# Shaping a helical minibinder against a LysM domain

A tyrosine on a short strand, with acidic loop residues on one side and a small patch of alanine, threonine and proline on the other, marked the binding site. The target was a LysM domain-containing protein from Actinomycetota, and the sequence shown may be only one domain of it.

Target sequence: MSASNVSSPAVAVAGPAETVAHPAYTVEAGDTLWDIATATAPTSDPRTVVGEIRELNGLSTGHVLQAGEVLMLPAAGRR

Starting 71-residue minibinder: DKYRLYRRFVELLDEGASRTAILESLKEIIRRRRRFGIRGSIIRFLMRRARQALPGAPPSSFEELERLLRQ

A model of the two together, with the target as the first chain:
Amino acid sequence: MSASNVSSPAVAVAGPAETVAHPAYTVEAGDTLWDIATATAPTSDPRTVVGEIRELNGLSTGHVLQAGEVLMLPAAGRR
Amino acid sequence: DKYRLYRRFVELLDEGASRTAILESLKEIIRRRRRFGIRGSIIRFLMRRARQALPGAPPSSFEELERLLRQ
């Protein structure tokens, strides 16, 4: 049995300001990580941002996005 | 291309640009969405970012954007 698959607390930031850590994005049919990444941080290399999204959400490189799936995005608003 | 449009919009958000500048950038994205294949989910995400960056903006500013989306 590997390490806990449920990394919902993936973020130990449970303090009073947890509401501003990472914006959530609800996947719709036809969305790709590439488009989501470029809309999230278009000044960054899309390849890097896709990797960040995968890491934040525990996704493998072969993961197929499902409509209704909620993704945590790199915090553009953390500033 | 659409990435230039996204970059411009996010740069305006990050620098705290005027309401007018931010909304005009978003209107341009909406106007060109069919040409560049920009999905509605992405546009709604960008609109949400704009609303969060402009908490004092009157709802009428966003109603025009919604109207453009329906065209």

Every structure and every gain or loss of binding described here came from computation, and none was checked by experiment. Each step altered the incumbent, the best design up to that point, and was compared with it. Target residues are labelled as such, and all others belong to the binder.

## Step 1: Tyr3Thr + Ser41Leu

Tyr3, in helix 1, hydrogen-bonded to target Trp34 and lay against target Thr38. Ser41, in helix 3, hydrogen-bonded to target Tyr25 and Asp31 and touched target Glu28. The pair was predicted to be very harmful, and no reliable complex emerged. Leucine cannot replace a hydroxyl in a polar niche, and threonine lacks tyrosine's reach, so either could have been responsible.

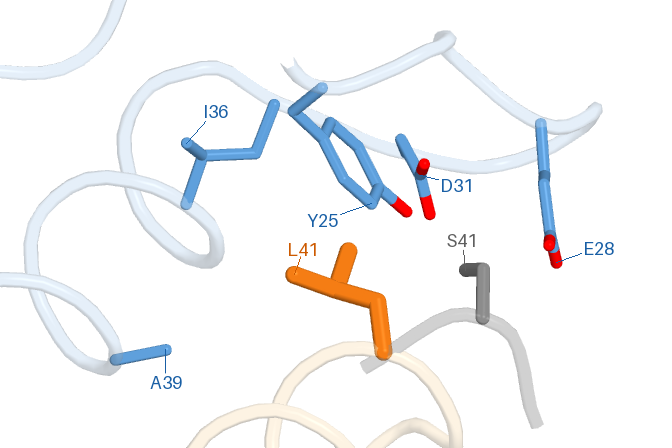
Ser41Leu near target Tyr25, Glu28 and Asp31, with the old side chain gray, the new one orange and target residues blue. Each close-up shows one of several predicted models, with close polar atoms joined by dashes; the text follows the consensus of the predictions, so the two can differ.

## Step 2: Arg49Phe

Arg49, in helix 3, donated hydrogen bonds to the backbone of target Ala39 and Thr40. Phenylalanine was predicted to diminish binding sharply, leaving the binder's placement uncertain. A rigid ring with no donors probably suited these backbone carbonyls poorly.

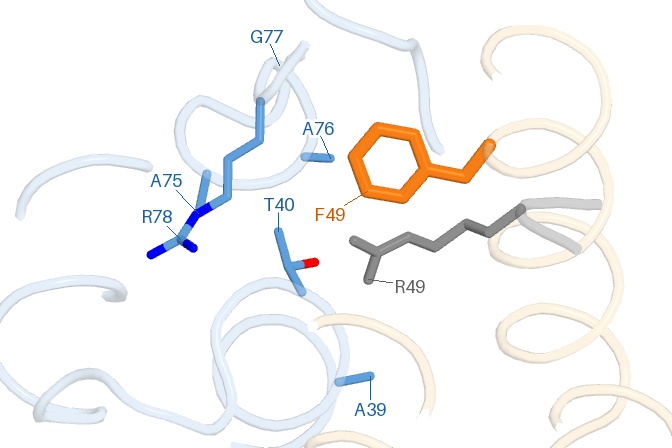
Arg49Phe beside target Ala39, Thr40 and Ala75 to Arg78.

## Step 3: Asp14Glu

Asp14, in helix 1, had no lasting contact with the target. Lengthening it was predicted to be harmless but no help, and the incumbent stayed. Glu14 formed a salt bridge with target Arg79, but an exposed pairing with a chain's terminal residue may be worth little.

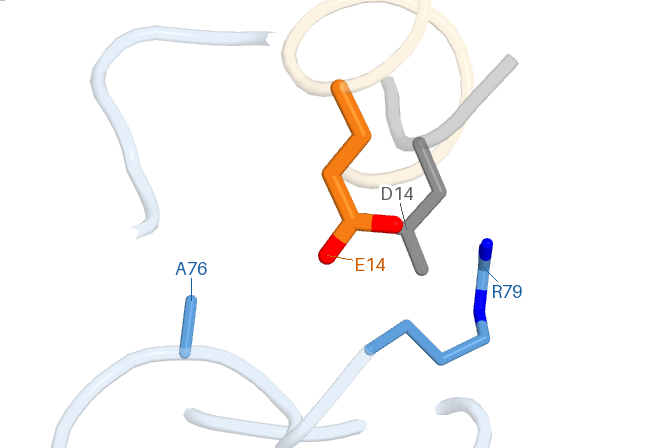
Asp14Glu with target Ala76 and Arg79.

## Step 4: Tyr3Trp + Val10Trp + Ile42Trp + Arg44Thr

Tyr3 met target Trp34 and Thr38, and Val10 rested on target Pro42. In helix 3, Ile42 nestled among target Tyr25, Asp35, Ile36 and Ala39, while Arg44 grazed target Glu28. The variant was predicted to bind far worse and could not be placed with confidence. The tryptophans may have overfilled the interface, though no single substitution could be blamed.

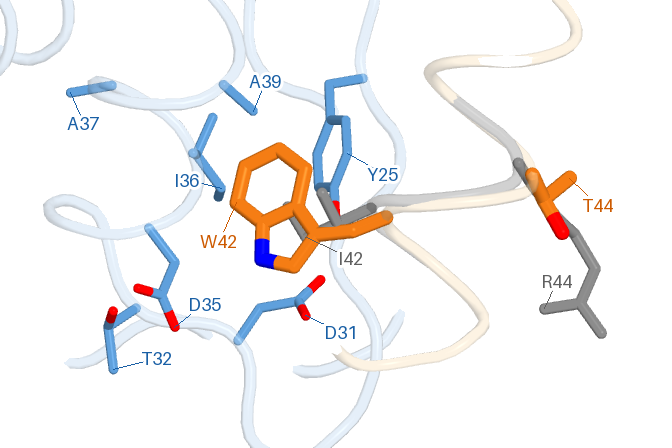
Ile42Trp and Arg44Thr laid onto the earlier design's pose, with target Tyr25, Asp35, Ile36 and Ala39.

## Step 5: Lys2Glu + Tyr6Phe + Glu11Asn + Arg44Gln

In helix 1, Lys2 paired with target Asp35, Tyr6 covered target Thr38, Ala39 and Pro42, and Glu11 brushed target Thr43. Arg44 skimmed target Glu28. Together the substitutions were predicted to be strongly harmful, with no dependable binding mode. Repulsion between Glu2 and target Asp35 was one possible cause, and the loss of Tyr6's hydroxyl another.

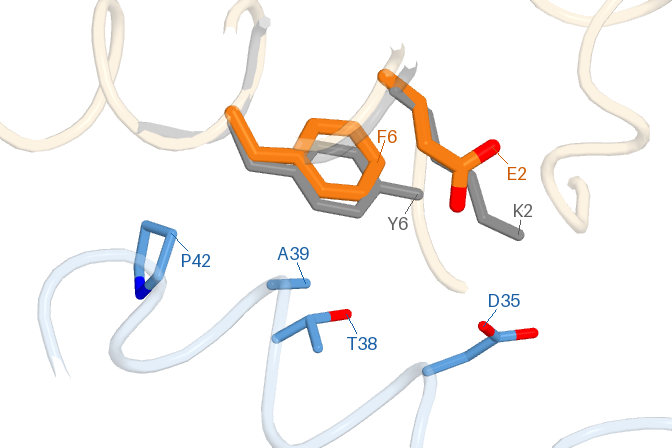
Tyr6Phe and Lys2Glu laid onto the earlier design's pose, near target Asp35, Thr38, Ala39 and Pro42.

## Step 6: Tyr3Trp + Ile42Leu + Arg44Glu + Arg48Val

This set altered Tyr3 at target Trp34 and Thr38, Ile42 at target Tyr25 and Ala39, Arg44 near target Glu28, and Arg48, which hydrogen-bonded to the backbone of target Ala24. Binding was predicted to diminish greatly, and the complex was unresolved. Valine could not keep that hydrogen bond, and Glu44 brought like charges together, but these explanations went untested individually.

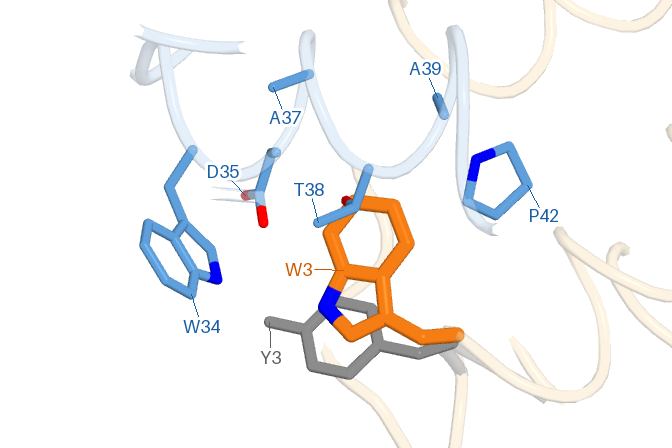
Tyr3Trp laid onto the earlier design's pose, beside target Trp34, Thr38 and Pro42.

## Step 7: Gly40Arg + Phe45Tyr

Both positions lay in helix 3. Gly40 made no steady contact, whereas Phe45 packed against target Tyr25, Ala39 and Leu73. The pair was predicted to boost binding and became the incumbent.

Tyr45 kept target Tyr25 and Leu73 but traded target Ala39 for target Pro23 and Thr40. Arg49 also reached target Pro23, and Glu11 settled on target Thr43. The Lys2 salt bridge and Arg49's bond to target Ala39 disappeared. Arg40 found no partner, so any benefit was probably indirect, perhaps a steadier helix.

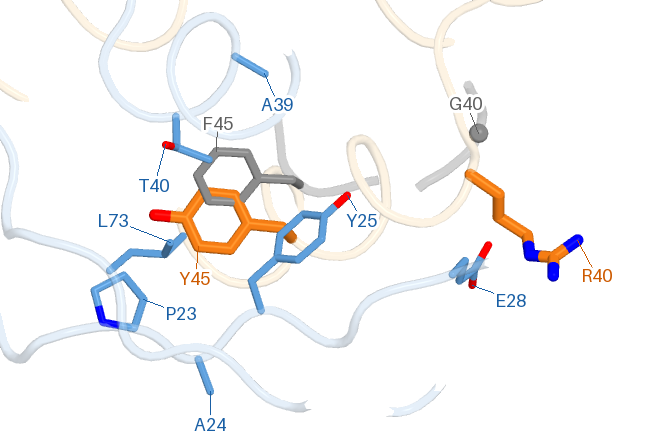
Phe45Tyr and Gly40Arg with target Pro23, Tyr25, Glu28, Thr40 and Leu73.

## Step 8: Glu11Met + Asp14Arg + Arg39Ala + Arg40Tyr

Glu11 touched target Thr43, while Asp14 and Arg40 had no steady partners. Arg39, in the loop before helix 3, formed a salt bridge with target Asp31, lay on target Gly30 and hydrogen-bonded to the backbone of target Ala29. The combination was predicted to be harmful.

Arg14 gained a hydrogen bond to target Thr43 and the Lys2 salt bridge returned, but the binder's Met11, Ala39 and Tyr40 only grazed the target. Losing Arg39's network plausibly outweighed the gains.

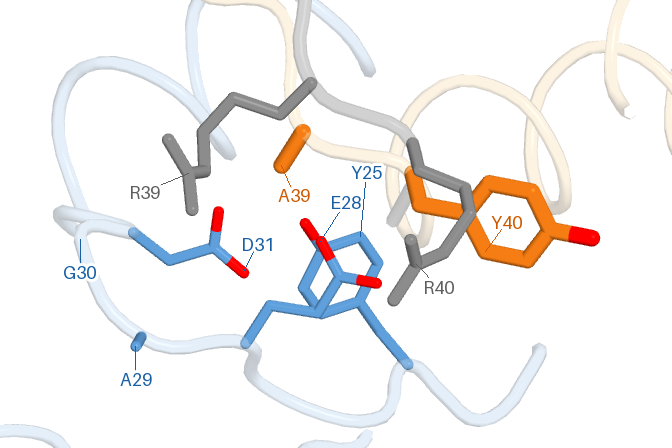
Arg39Ala and Arg40Tyr near target Tyr25 and Glu28 to Asp31.

## Step 9: Arg39Ala

Here only Arg39, with its hold on target Ala29, Gly30 and Asp31, was replaced. The variant was predicted to bind worse. Alanine scarcely reached target Asp31, which suggested that this acidic loop called for a long, positive hydrogen-bond donor.

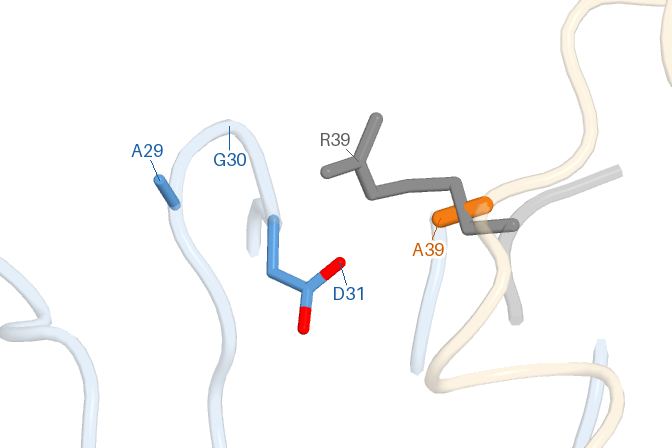
Arg39Ala opposite target Ala29, Gly30 and Asp31.

## Step 10: Tyr45Phe

Tyr45 spanned target Pro23, Tyr25, Thr40 and Leu73. Removing its hydroxyl was predicted to diminish binding. The ring returned to target Ala39 and left target Pro23 and Thr40. The Lys2 salt bridge and Arg49's bond to target Ala39 came back, while Arg39 lost its salt bridge.

This reversal isolated tyrosine as a contributor to step 7. With no hydrogen bond seen from the hydroxyl, its advantage probably lay in packing and in how it seated the binder.

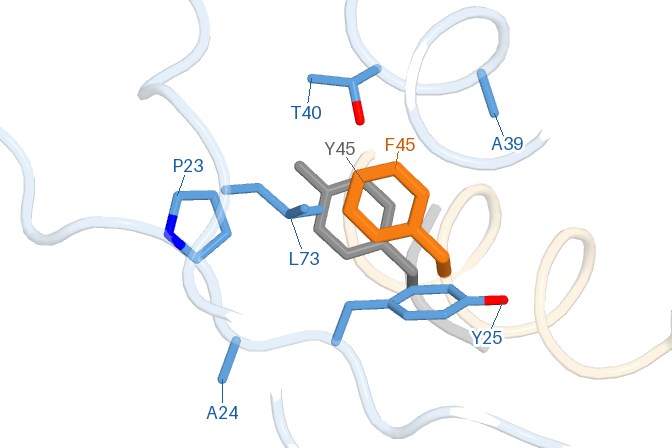
Tyr45Phe among target Pro23, Tyr25, Ala39, Thr40 and Leu73.

## Step 11: Leu46Glu

Leu46, in helix 3, made only glancing contact with target Ala39. Glutamate was predicted to be severely harmful, and no trustworthy complex was obtained. So light a contact hardly explained this. The charge may have been stranded in nonpolar surroundings or disturbed the binder's own packing.

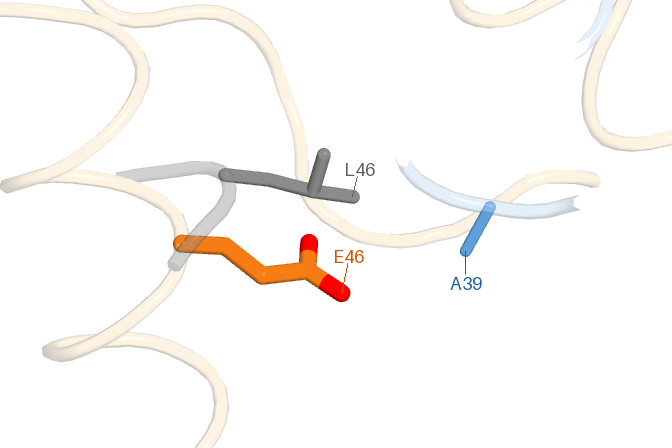
Leu46Glu laid onto the earlier design's pose, next to target Ala39.

## Step 12: Tyr6Val

Tyr6 lay across target Thr38, Ala39 and Pro42. With valine there, the design was predicted to bind much worse. Only the contact with target Ala39 survived, and Arg7 and Glu11 both left target Thr43. The broad ring had apparently helped seat helix 1.

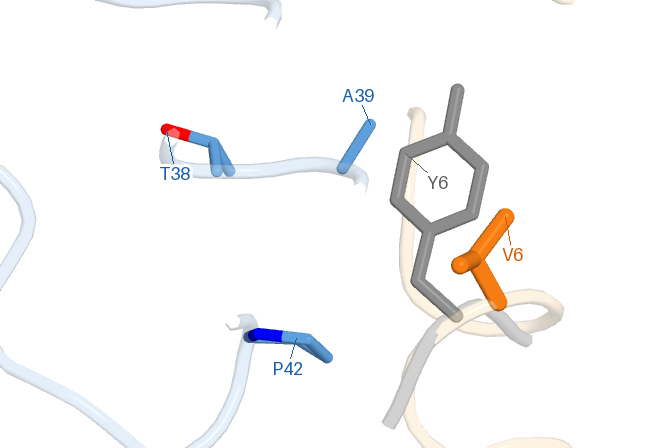
Tyr6Val facing target Thr38, Ala39 and Pro42.

## Step 13: Arg44Ile

In the incumbent, Arg44 had no persistent target contact. Isoleucine was predicted to be helpful and was carried forward. Ile44 merely brushed target Glu28, and Glu11 lost its contact with target Thr43, so the contacts did not explain the gain.

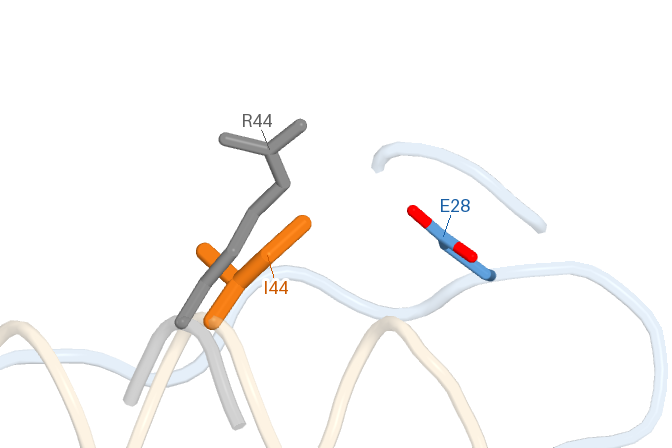
Arg44Ile near target Glu28.

## Step 14: Arg49Glu + Gln52Leu

Arg49 now lay along target His22 and Pro23, and Gln52, farther down helix 3, hydrogen-bonded to the backbone of target Ala21. The pair was predicted to diminish binding. Glu49 hardly met target Pro23 and Leu52 had no stable partner, although Asp14 picked up target Arg78. Helix 3 had probably lost its grip on this loop.

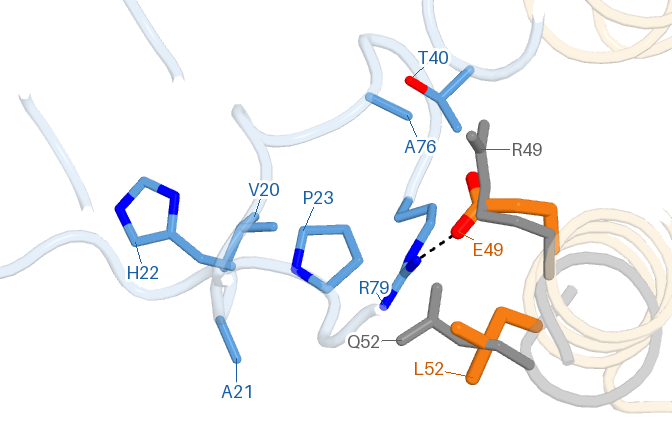
Arg49Glu and Gln52Leu with target Ala21, His22 and Pro23.

## Step 15: Asp14Glu + Leu46Tyr

Asp14 lightly touched target Ala76, as Leu46 did target Ala39. This variant was predicted to bind worse. Glu14 hydrogen-bonded to target Thr43, and Tyr46 to the backbone of target Ala39. However, Tyr6 left target Thr38, Arg39 moved from target Gly30 to Glu28, and Ser41 exchanged its bond to target Tyr25 for one to the backbone of target Thr26. The new bonds seemed to come at the expense of established ones.

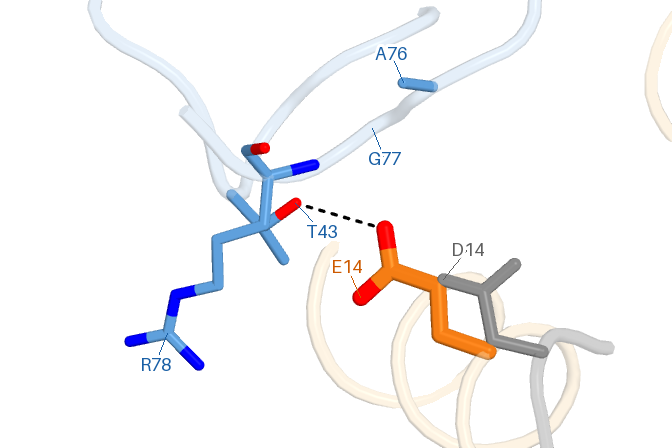
Asp14Glu near target Thr43 and Ala76 to Arg78.

## Step 16: Asp1Asn + Leu46Tyr

Asp1, at the binder's amino terminus, had no steady contact, and Leu46 just reached target Ala39. The substitutions were predicted to be harmful. Asn1 stayed free, and Tyr46 again bonded to the backbone of target Ala39. Tyr6, Arg39 and Ser41 lost the same contacts as in step 15, suggesting that the shared tyrosine shifted the binder in these backgrounds.

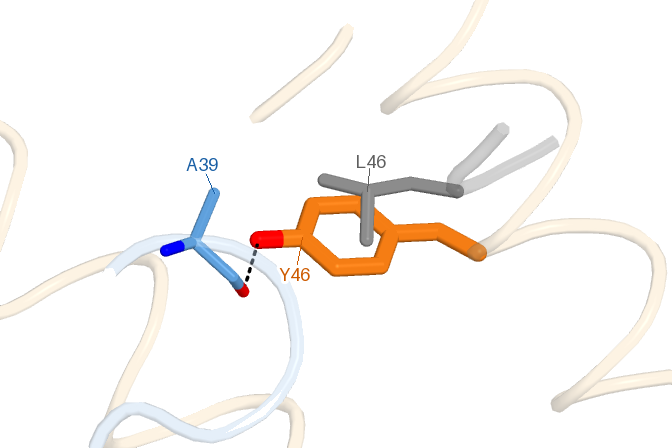
Leu46Tyr beside target Ala39.

## Step 17: Arg7Lys + Arg39Met

Arg7, in helix 1, packed against target Pro42 and Thr43, while Arg39 held target Ala29, Gly30 and Asp31. Replacing both was predicted to diminish binding steeply. Lys7 kept only target Pro42, and Met39 only target Gly30, though the Lys2 salt bridge reappeared. Methionine offered length without charge or donors, consistent with step 9, but lysine may have added to the loss.

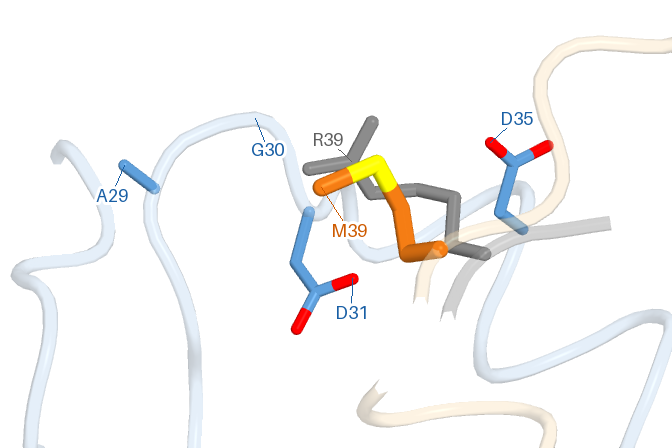
Arg39Met with target Ala29, Gly30, Asp31 and Asp35.

## Step 18: Asp1Asn + Tyr3Gln + Glu11Gln + Leu46Tyr

Asp1 and Glu11 had no steady partners, Tyr3 rested on target Thr38, and Leu46 grazed target Ala39. The set was predicted to boost binding and became the incumbent.

Gln3 hydrogen-bonded to the backbone of target Thr38, and Tyr46 both bonded to and packed against target Ala39. Asn1 and Gln11 remained unengaged. Tyr6 again left target Thr38, but Ser41 kept its bond to target Tyr25, and Arg39 gained a salt bridge with target Glu28. Only the glutamines distinguished this variant from step 16, so one or both made the difference, perhaps by letting helix 1 accommodate Tyr46.

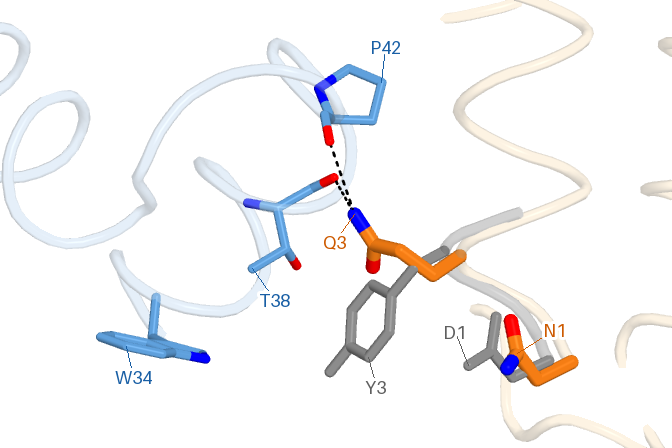
Tyr3Gln and Asp1Asn with target Trp34, Thr38 and Pro42.

## The resulting design

The best design overall carried Asp1Asn + Tyr3Gln + Glu11Gln + Gly40Arg + Arg44Ile + Phe45Tyr + Leu46Tyr. It was predicted to bind far better than the starting design, with a confidently modelled interface.

Final sequence: NKQRLYRRFVQLLDEGASRTAILESLKEIIRRRRRFGIRRSIIIYYMRRARQALPGAPPSSFEELERLLRQ

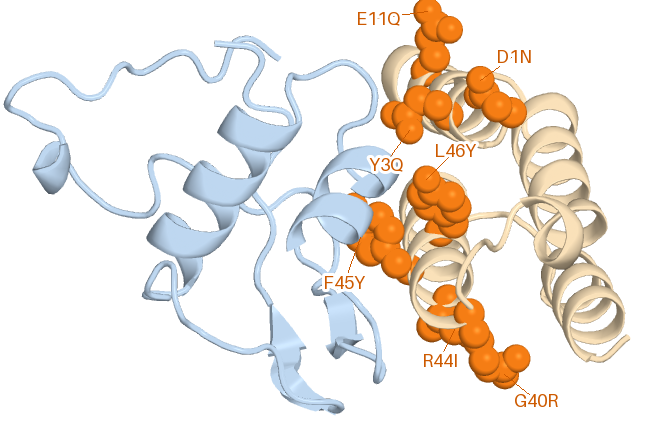
The whole final complex, with the target pale blue, the binder pale orange and side chains that differ from the start as orange spheres.

## What the target wants

The predictions favored aromatic packing bordered by hydrogen-bond donors. Tyrosine outperformed phenylalanine at binder position 45, against target Pro23, Tyr25, Thr40 and Leu73, and far outperformed valine at position 6, over target Ala39 and Pro42. Arg39 suited the acidic loop around target Glu28 and Asp31. Arg49 lay along target His22 and Pro23 and was preferred to phenylalanine when tested alone.

The final model also used a small hydroxyl at binder position 41, compact nonpolar side chains at 10 and 42, and donors to the target's backbone at 3, 7, 48 and 52, though none was tested alone. Tyr46 was favored only alongside Gln3 and Gln11, and isoleucine was preferred at 44 for reasons the contacts left unclear.

The predictions argued against a negative charge at binder position 46, removing the charge at 39, shrinking the side chain at 6, and, less certainly, crowding the interface with tryptophans. Peripheral salt bridges from positions 2 and 14 brought no evident predicted gain, and new hydrogen bonds did not help when established ones were displaced.